The target was a DUF4142 domain-containing protein from Alcaligenaceae.

Target sequence: MSLATPWAFAQKPPAAASAQQPQKLDSADRTFLDDAARAGLFELEGSKLAQQKSKSADIKTFADRMIKDHTAMGQQLAALAKSKNYQLPTEPGTTQKLELKALDVADTSFDTKFAERIGANAHTHAVNVFSDAAKGAKDADVQAFAKKYLPMMKEHLRLAEGLEGRAARAPTGRFDTPAR

Starting minibinder: PDRKEFLLLSIDLTYDLRRFLQRYPERASPEIEEAILALAAFGLAVFDEGEQDPPPRFRRGVRVARRFVRLYDSPEFRFGGAGPYFDFIDRNF

The two are predicted to dock like this:
């Protein structure tokens, strides 16, 4: 989704054609489905940009893996949502679209932004999201999905941290108080 | 900075502000979320259309966002950790 209308971007959410149907999913389970769908779309779009823009073999290898794995997981997520009569988001979230725009216009900073934001930060968030649903989802199929794919999110994070390197400036610890 | 650099700065600040609020969720508020949206919208507007007056409902948010952008590139913000963000939020919200 392009951000063609800057002020419309901020003025209202997309007209929420109410995607809600009568359904038994708890609100936290619905939030998981939305977050997982948006995360997968974010990874796919960002990784396609990396194939086009990066000259780093390591980044392109990581991007290939993200495209493969998030496409396959996305297909399973779509099947799960269909079985629950639940409509998934079809585009990344607002913040994610902004990050994709930054990657699209970046040149010399592309690889650093990609490794940090698509790689490490997004997967840190995904590990938390999938971990919470694996522990506490109320719908058994949602819980099973989260349990199935949590190891993949953890492996993606491990790969992303290797890509970013030990010396990379990672803002994730930037706001912590001095260590405990 | 040219239009592209301003957009990148605006989005980088949006990213850092959201991560700050993830770490300190007690500091989140509707006013801060509106300022973050105004920052992103202003960066996109400058990039796509050049600098223009914001719509009336975003004028305050854009003024706050401009203050963020001016401070964001300072050594204090780049290397000062959470303190500069606490100070800025306390002064403006």
């Amino acid at each position: 989704m392009s951000l063609a209308t800057p002020w419309a971007f901020a003025q209202k959410p997309p007209a929420a054609a109410s995607a809600q149907q009568p359904q038994k999913l708890d609100s936290a389970d619905r939030t998981f489905l939305d977050d997982a769908a948006r995360a997968g779309l974010f990874e796919l779009e960002g990784s396609k940009l990396a194939q086009q823009k990066s000259k780093s073999a390591d980044i392109k290898t990581f991007a290939d893996r993200m495209i493969k794995d998030h496409t396959a997981m996305g297909q399973q997520l779509a099947a799960l949502a269909k079985s629950k009569n639940y409509q998934l988001p079809t585009e990344p979230g607002t913040t994610q679209k902004l990050e994709l725009k930054a990657l699209d216009v970046a040149d010399t900073s592309f690889d650093t932004k990609f490794a940090e934001r698509i790689g490490a930060n997004a997967h840190t968030h995904a590990v938390n999201v999938f971990s919470d649903a694996a522990k506490g989802a109320k719908d058994a199929d949602v819980q099973a999905f989260a349990k199935k794919y949590l190891p993949m999110m953890k492996e993606h994070l491990r790969l992303a941290e290797g890509l970013e390197g030990r010396a990379a400036r990672a803002p994730t610890g930037r706001f912590d108080t001095p260590a405990r | 900075p040219d239009r592209k650099e301003f957009l990148l700065l605006s989005i980088d600040l949006t990213y850092d502000l959201r991560r700050f609020l993830q770490r300190y969720p007690e500091r989140a508020s509707p006013e801060i979320e509106e300022a973050i949206l105004a920052l992103a919208a202003f960066g996109l507007a400058v990039f796509d259309e050049g600098e223009q007056d914001p719509p009336p409902r975003f004028r305050r948010g854009v003024r706050v966002a401009r203050r963020f952008v001016r401070l964001y590139d300072s050594p204090e913000f780049r290397f000062g950790g959470a303190g500069p963000y606490f100070d800025f939020i306390d002064r403006n919200f």

All structures and effects on binding described here were computed, and none was measured in an experiment.

The first mutant changed F to Y at binder position 77, and was predicted to perform far worse against the target than the starting design. F77 lay in a loop and made a backbone hydrogen bond to target R174, whereas the mutant could not be placed on the target with confidence. Tyrosine has the same backbone, so that contact did not explain the loss. The start remained the working design.

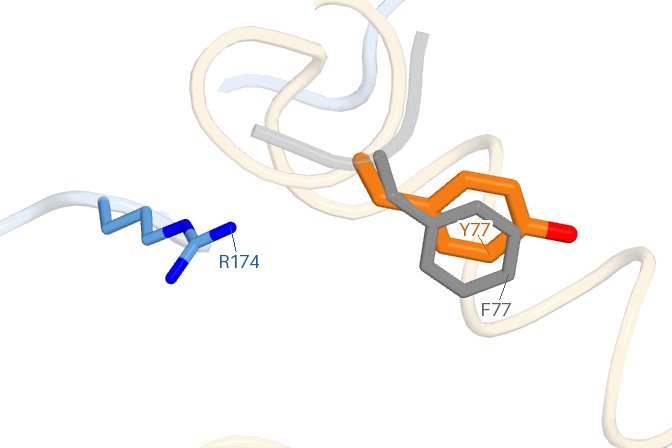
F to Y at position 77 near target R174, with the old side chain gray, the new one orange and the target blue. Dashes in these pictures mark polar contacts in a single prediction; some don't hold up in repeat predictions, and the text doesn't count them.

Changing L to E at position 7 and I to T at position 11 gave a binder predicted to hold the target far less strongly. In helix 1, L7 had rested against target K101, and I11 against target L98 and A102. No reliable pose emerged for the mutant. Two polar side chains probably spoiled a hydrophobic face, though neither mutation could be blamed alone, and both were dropped.

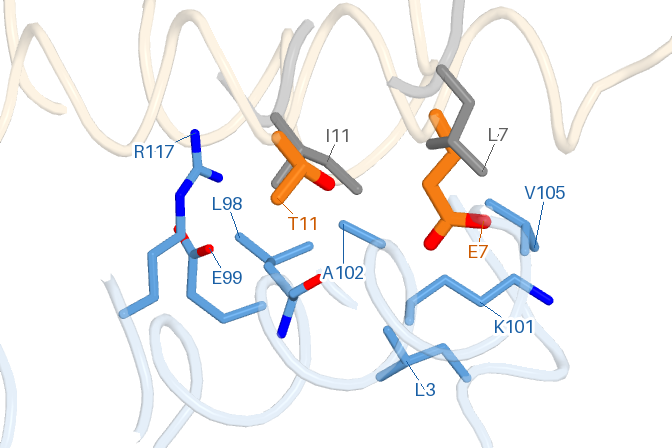
L to E at position 7 and I to T at position 11, laid onto the earlier pose near target L98, K101 and A102.

A mutant with I to A at position 11 was built from the working design, and was computed to be much the stronger binder. A11 kept the contact with target L98 and gave up target A102. Binder L7 and S10 now also reached L98, and binder T14 replaced R18 against target T95. The branched isoleucine may have propped helix 1 away from a surface that alanine let it settle onto. This mutant became the working design.

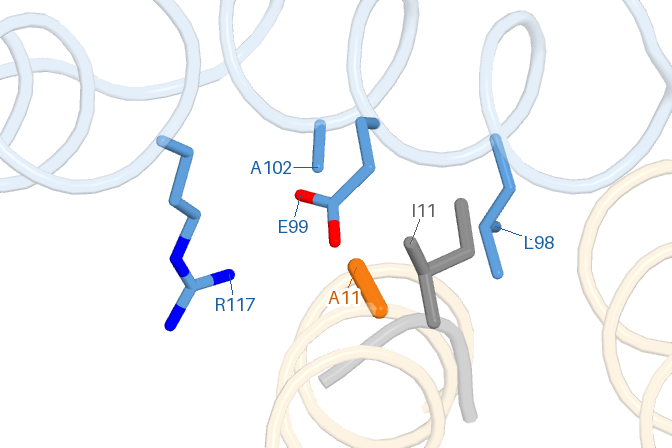
I to A at position 11, with target L98, E99, A102 and R117.

For L to Y at position 37, the prediction was a large setback. L37, in helix 2, had only grazed target A10, T94 and T95, while tyrosine packed against T94. The ring may have been too bulky for this site, but the contacts alone did not account for the loss. Leucine was kept.

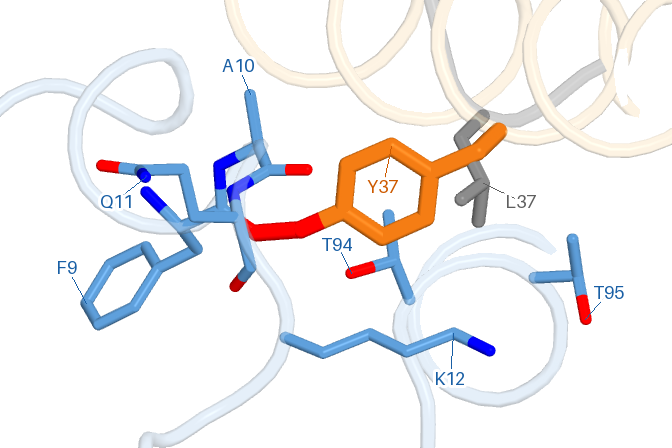
L to Y at position 37, with target A10, T94 and T95.

With T to V at position 14 and G to F at position 81, the binder performed better than the working design in the prediction. In helix 1, V14 retained threonine's contact with target T95 and added target L98, plausibly because a methyl suits that leucine better than a hydroxyl does. In helix 4, G81 had brushed target F175, and F81 only brushed target R117.

The pose also shifted. Binder R18 regained target T95 and formed a salt bridge with target E99, binder L7 traded target L98 for A102, and binder R19 and F20 stopped packing against target F175. The gain could not be assigned to either mutation, and both entered the working design.

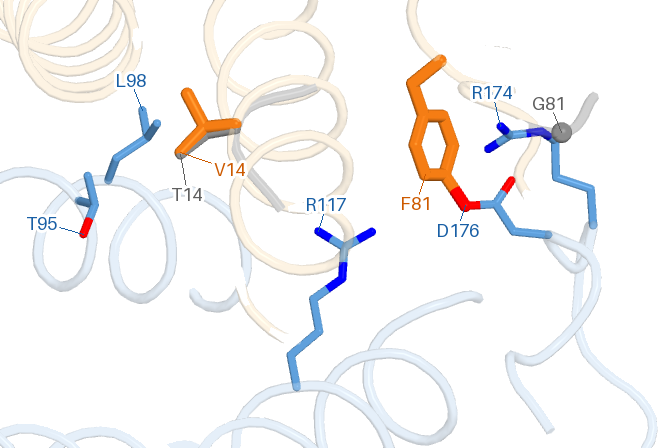
T to V at position 14 and G to F at position 81, with target T95, L98 and R117.

Bearing Y to E at position 15 and R to D at position 19, the design was expected to bind far less strongly. Y15, in helix 1, had lain against target E116, R117 and N121 and hydrogen-bonded to E116, while binder R19 had skimmed E116 and N121. The mutant took a different pose, in which E15 formed a salt bridge with target K101 and D19 found no stable partner. Losing the ring and bringing acids near target E116 may both have hurt. Neither mutation was retained.

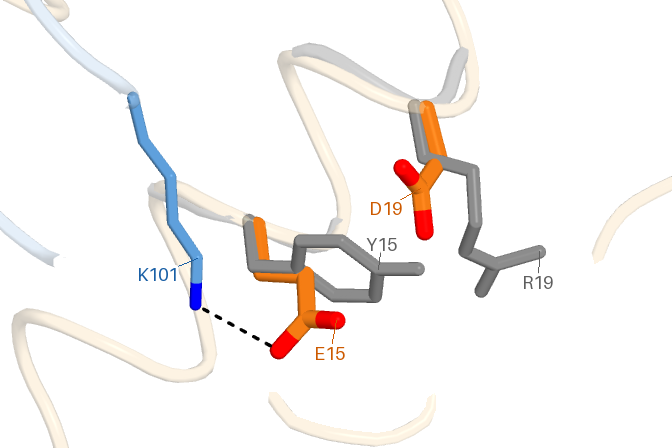
Y to E at position 15 and R to D at position 19, with target K101 and the old binder laid onto the new pose.

The single mutation Y to D at position 15, made in the working design, gave a far weaker predicted binder. The pose again differed, with D15 against target K101 instead of the patch formed by E116, R117 and N121. An acid at position 15 was thus enough to upset the modelled interface with binder R19 intact, probably because it covered that patch poorly and repelled E116. Tyrosine stayed.

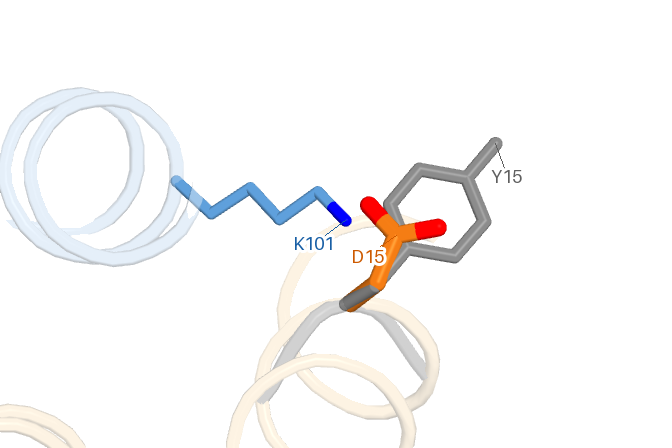
Y to D at position 15, with target K101 and the old binder superposed on the new pose.

L to V at position 8 was a neutral change in the calculation. L8, in helix 1, had packed against target A102 and V105, whereas the shorter valine made only glancing contact with these and target K113. The salt bridge from binder K4 to target D107 also disappeared. Neither loss appeared costly, but the working design kept leucine.

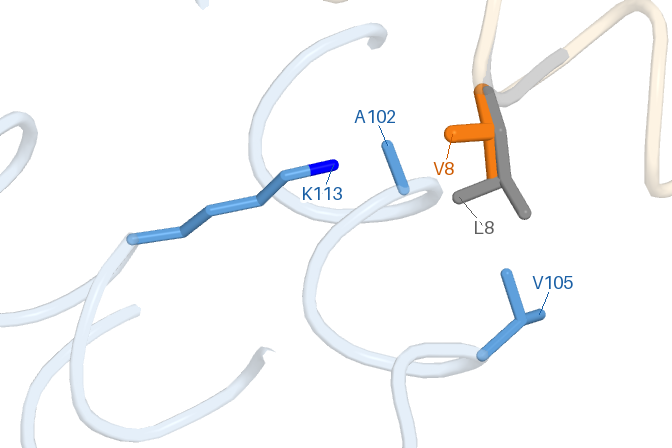
L to V at position 8, with target A102, V105 and K113.

The mutant with F to Y at position 47 was predicted to perform on a par with the working design. Either ring, projecting from helix 2, lay against target K101 and V105, and the added hydroxyl gained no hydrogen bond to the target. Elsewhere, binder R18 lost its salt bridge to target E99. The mutation was not adopted.

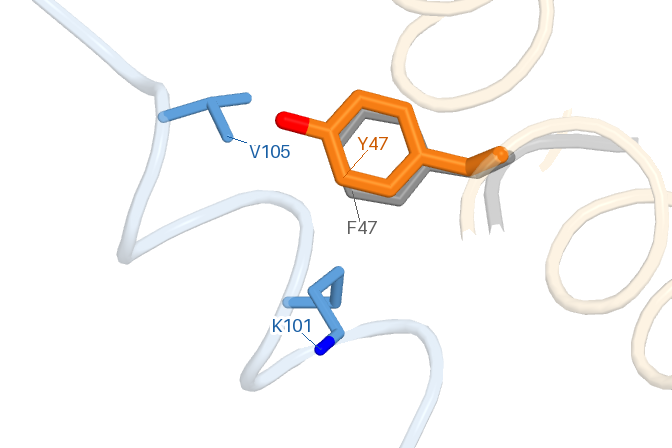
F to Y at position 47, with target K101 and V105.

Carrying Y to F at position 15, the binder had essentially unchanged predicted strength. Phenylalanine still covered target E116, R117 and N121, although the hydrogen bond to E116 was gone, as was the pairing of binder R18 with target E99. Set beside the acidic mutants, this suggested that the ring mattered more than its hydroxyl. The working design retained Y15.

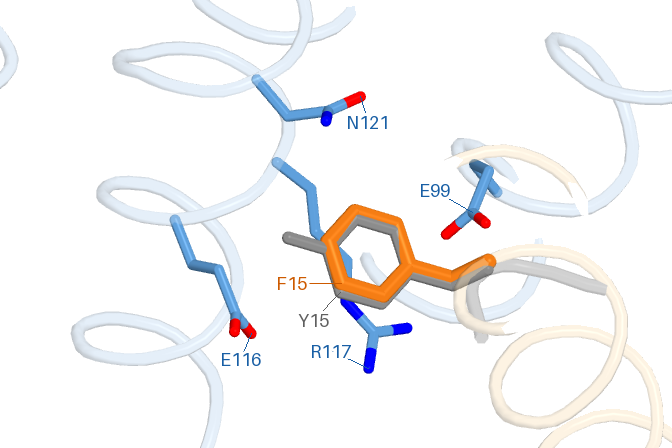
Y to F at position 15, with target E99, E116, R117 and N121.

Introducing L to I at position 8 made the modelled binding neither stronger nor weaker. Isoleucine held on to target V105 but no longer packed against target A102. As with valine, full contact at this position seemed dispensable, and the mutation was left out.

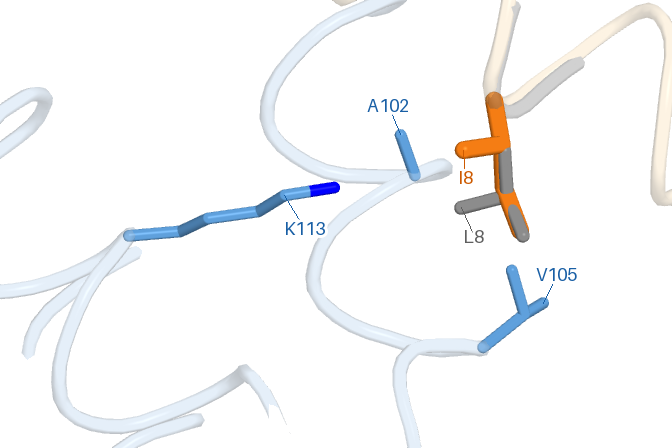
L to I at position 8, with target A102, V105 and K113.

The computed effect of F to W at position 47 was neutral. The larger ring met the same target residues, K101 and V105. Binder L44 lost its packing against K101, and binder D48 and R18 lost their salt bridges to target K101 and E99, respectively. The extra bulk brought no evident benefit and was not carried forward.

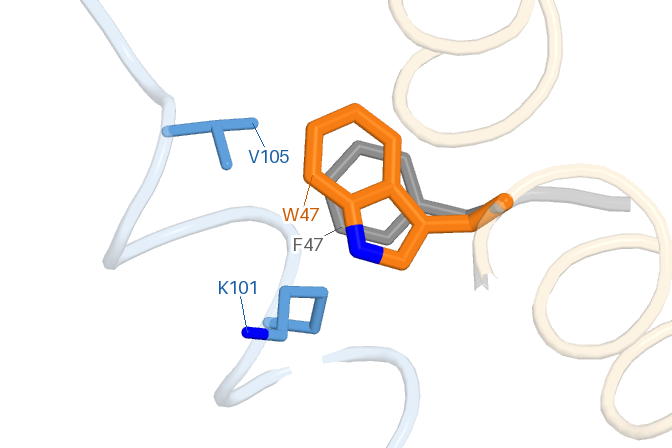
F to W at position 47, with target K101 and V105.

With F to M at position 47, predicted performance was level with the working design. Methionine kept the contact with target K101 but not V105, and binder R18 again parted from target E99. An aromatic ring therefore seemed unnecessary here, though phenylalanine remained in place.

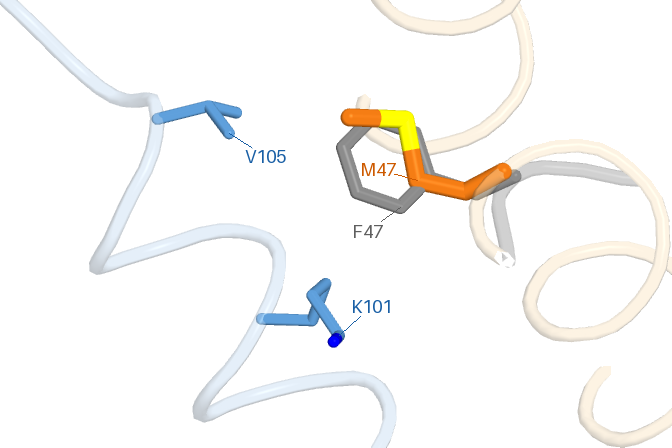
F to M at position 47, with target K101 and V105.

A mutant bearing D to E at position 12 and F to Y at position 81 was expected to bind about as strongly as the working design. The longer acid in helix 1 preserved the salt bridges to target K113 and R117, suggesting that charge mattered more than reach. Y81 packed against target R174, where F81 had only brushed target R117. Binder L7 lost target A102, and binder R18 its bridge to target E99. Offsetting effects could not be excluded, and neither mutation was kept.

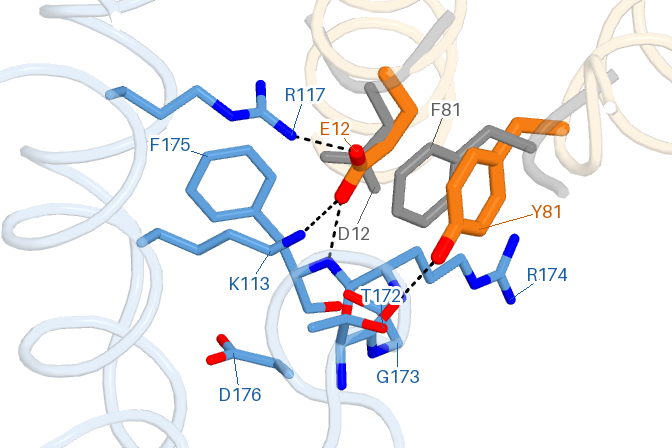
D to E at position 12 and F to Y at position 81, with target K113, R117 and R174.

L to Y at position 8, built into the working design, produced neither a stronger nor a weaker predicted binder. Tyrosine kept target A102 and V105, reached target F175 and D176, and hydrogen-bonded to D176 and the V105 backbone. Binder D12, F81 and P84 also gained contacts along target G173 to F175. However, binder K4 and R18 lost their salt bridges, and binder Y15 its hydrogen bond to target E116. The gains and losses may have cancelled, and leucine stayed.

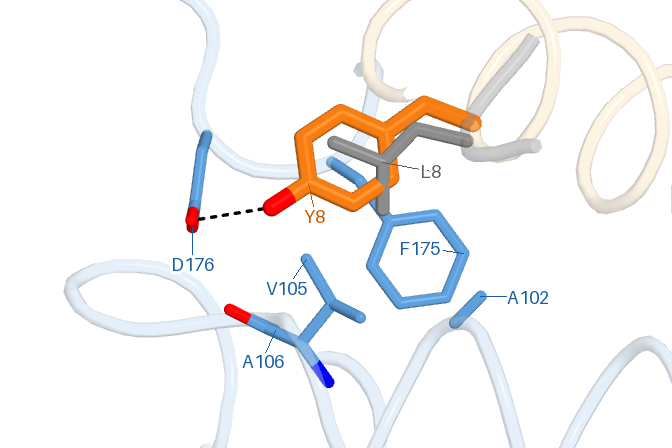
L to Y at position 8, with target A102, V105, F175 and D176.

The best design overall carried I to A at position 11, T to V at position 14 and G to F at position 81. Its interface was modelled with confidence, and it was predicted to bind far better than the start.

Final sequence: PDRKEFLLLSADLVYDLRRFLQRYPERASPEIEEAILALAAFGLAVFDEGEQDPPPRFRRGVRVARRFVRLYDSPEFRFGFAGPYFDFIDRNF

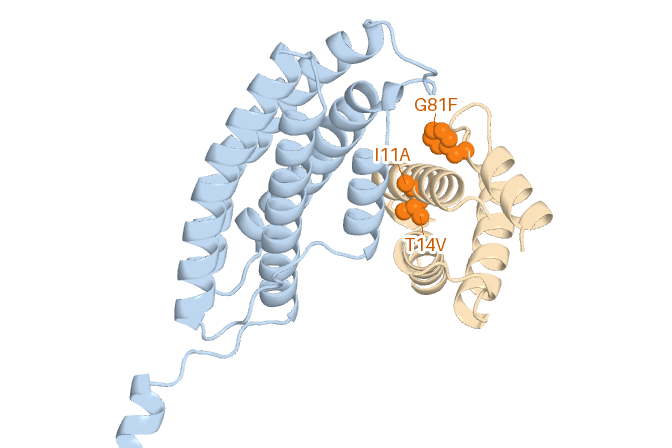
The final complex, with the target pale blue, the binder pale orange and the side chains that differ from the start as orange spheres.

The predictions favored a binder whose first two helices covered target T95, L98, K101, A102 and V105 with mostly nonpolar side chains: L7, L8, A11, V14, A40, L44 and F47. The clearest gain came from a small alanine at binder position 11, facing target L98, while V14 and F81 were supported only as a pair. Binder position 15 did best with an aromatic ring, Y or F, over target E116, R117 and N121. Either acid at binder position 12 paired with target K113 and R117. The salt bridges from binder K4, R18 and D48 appeared less essential, since each was lost in a neutral mutant.

Binder position 8 tolerated V, I and Y, and position 47 tolerated Y, W and M, all without predicted gain. The predictions disfavored an acid at position 15, tyrosine at position 37 or 77, and the polar combination of E7 and T11.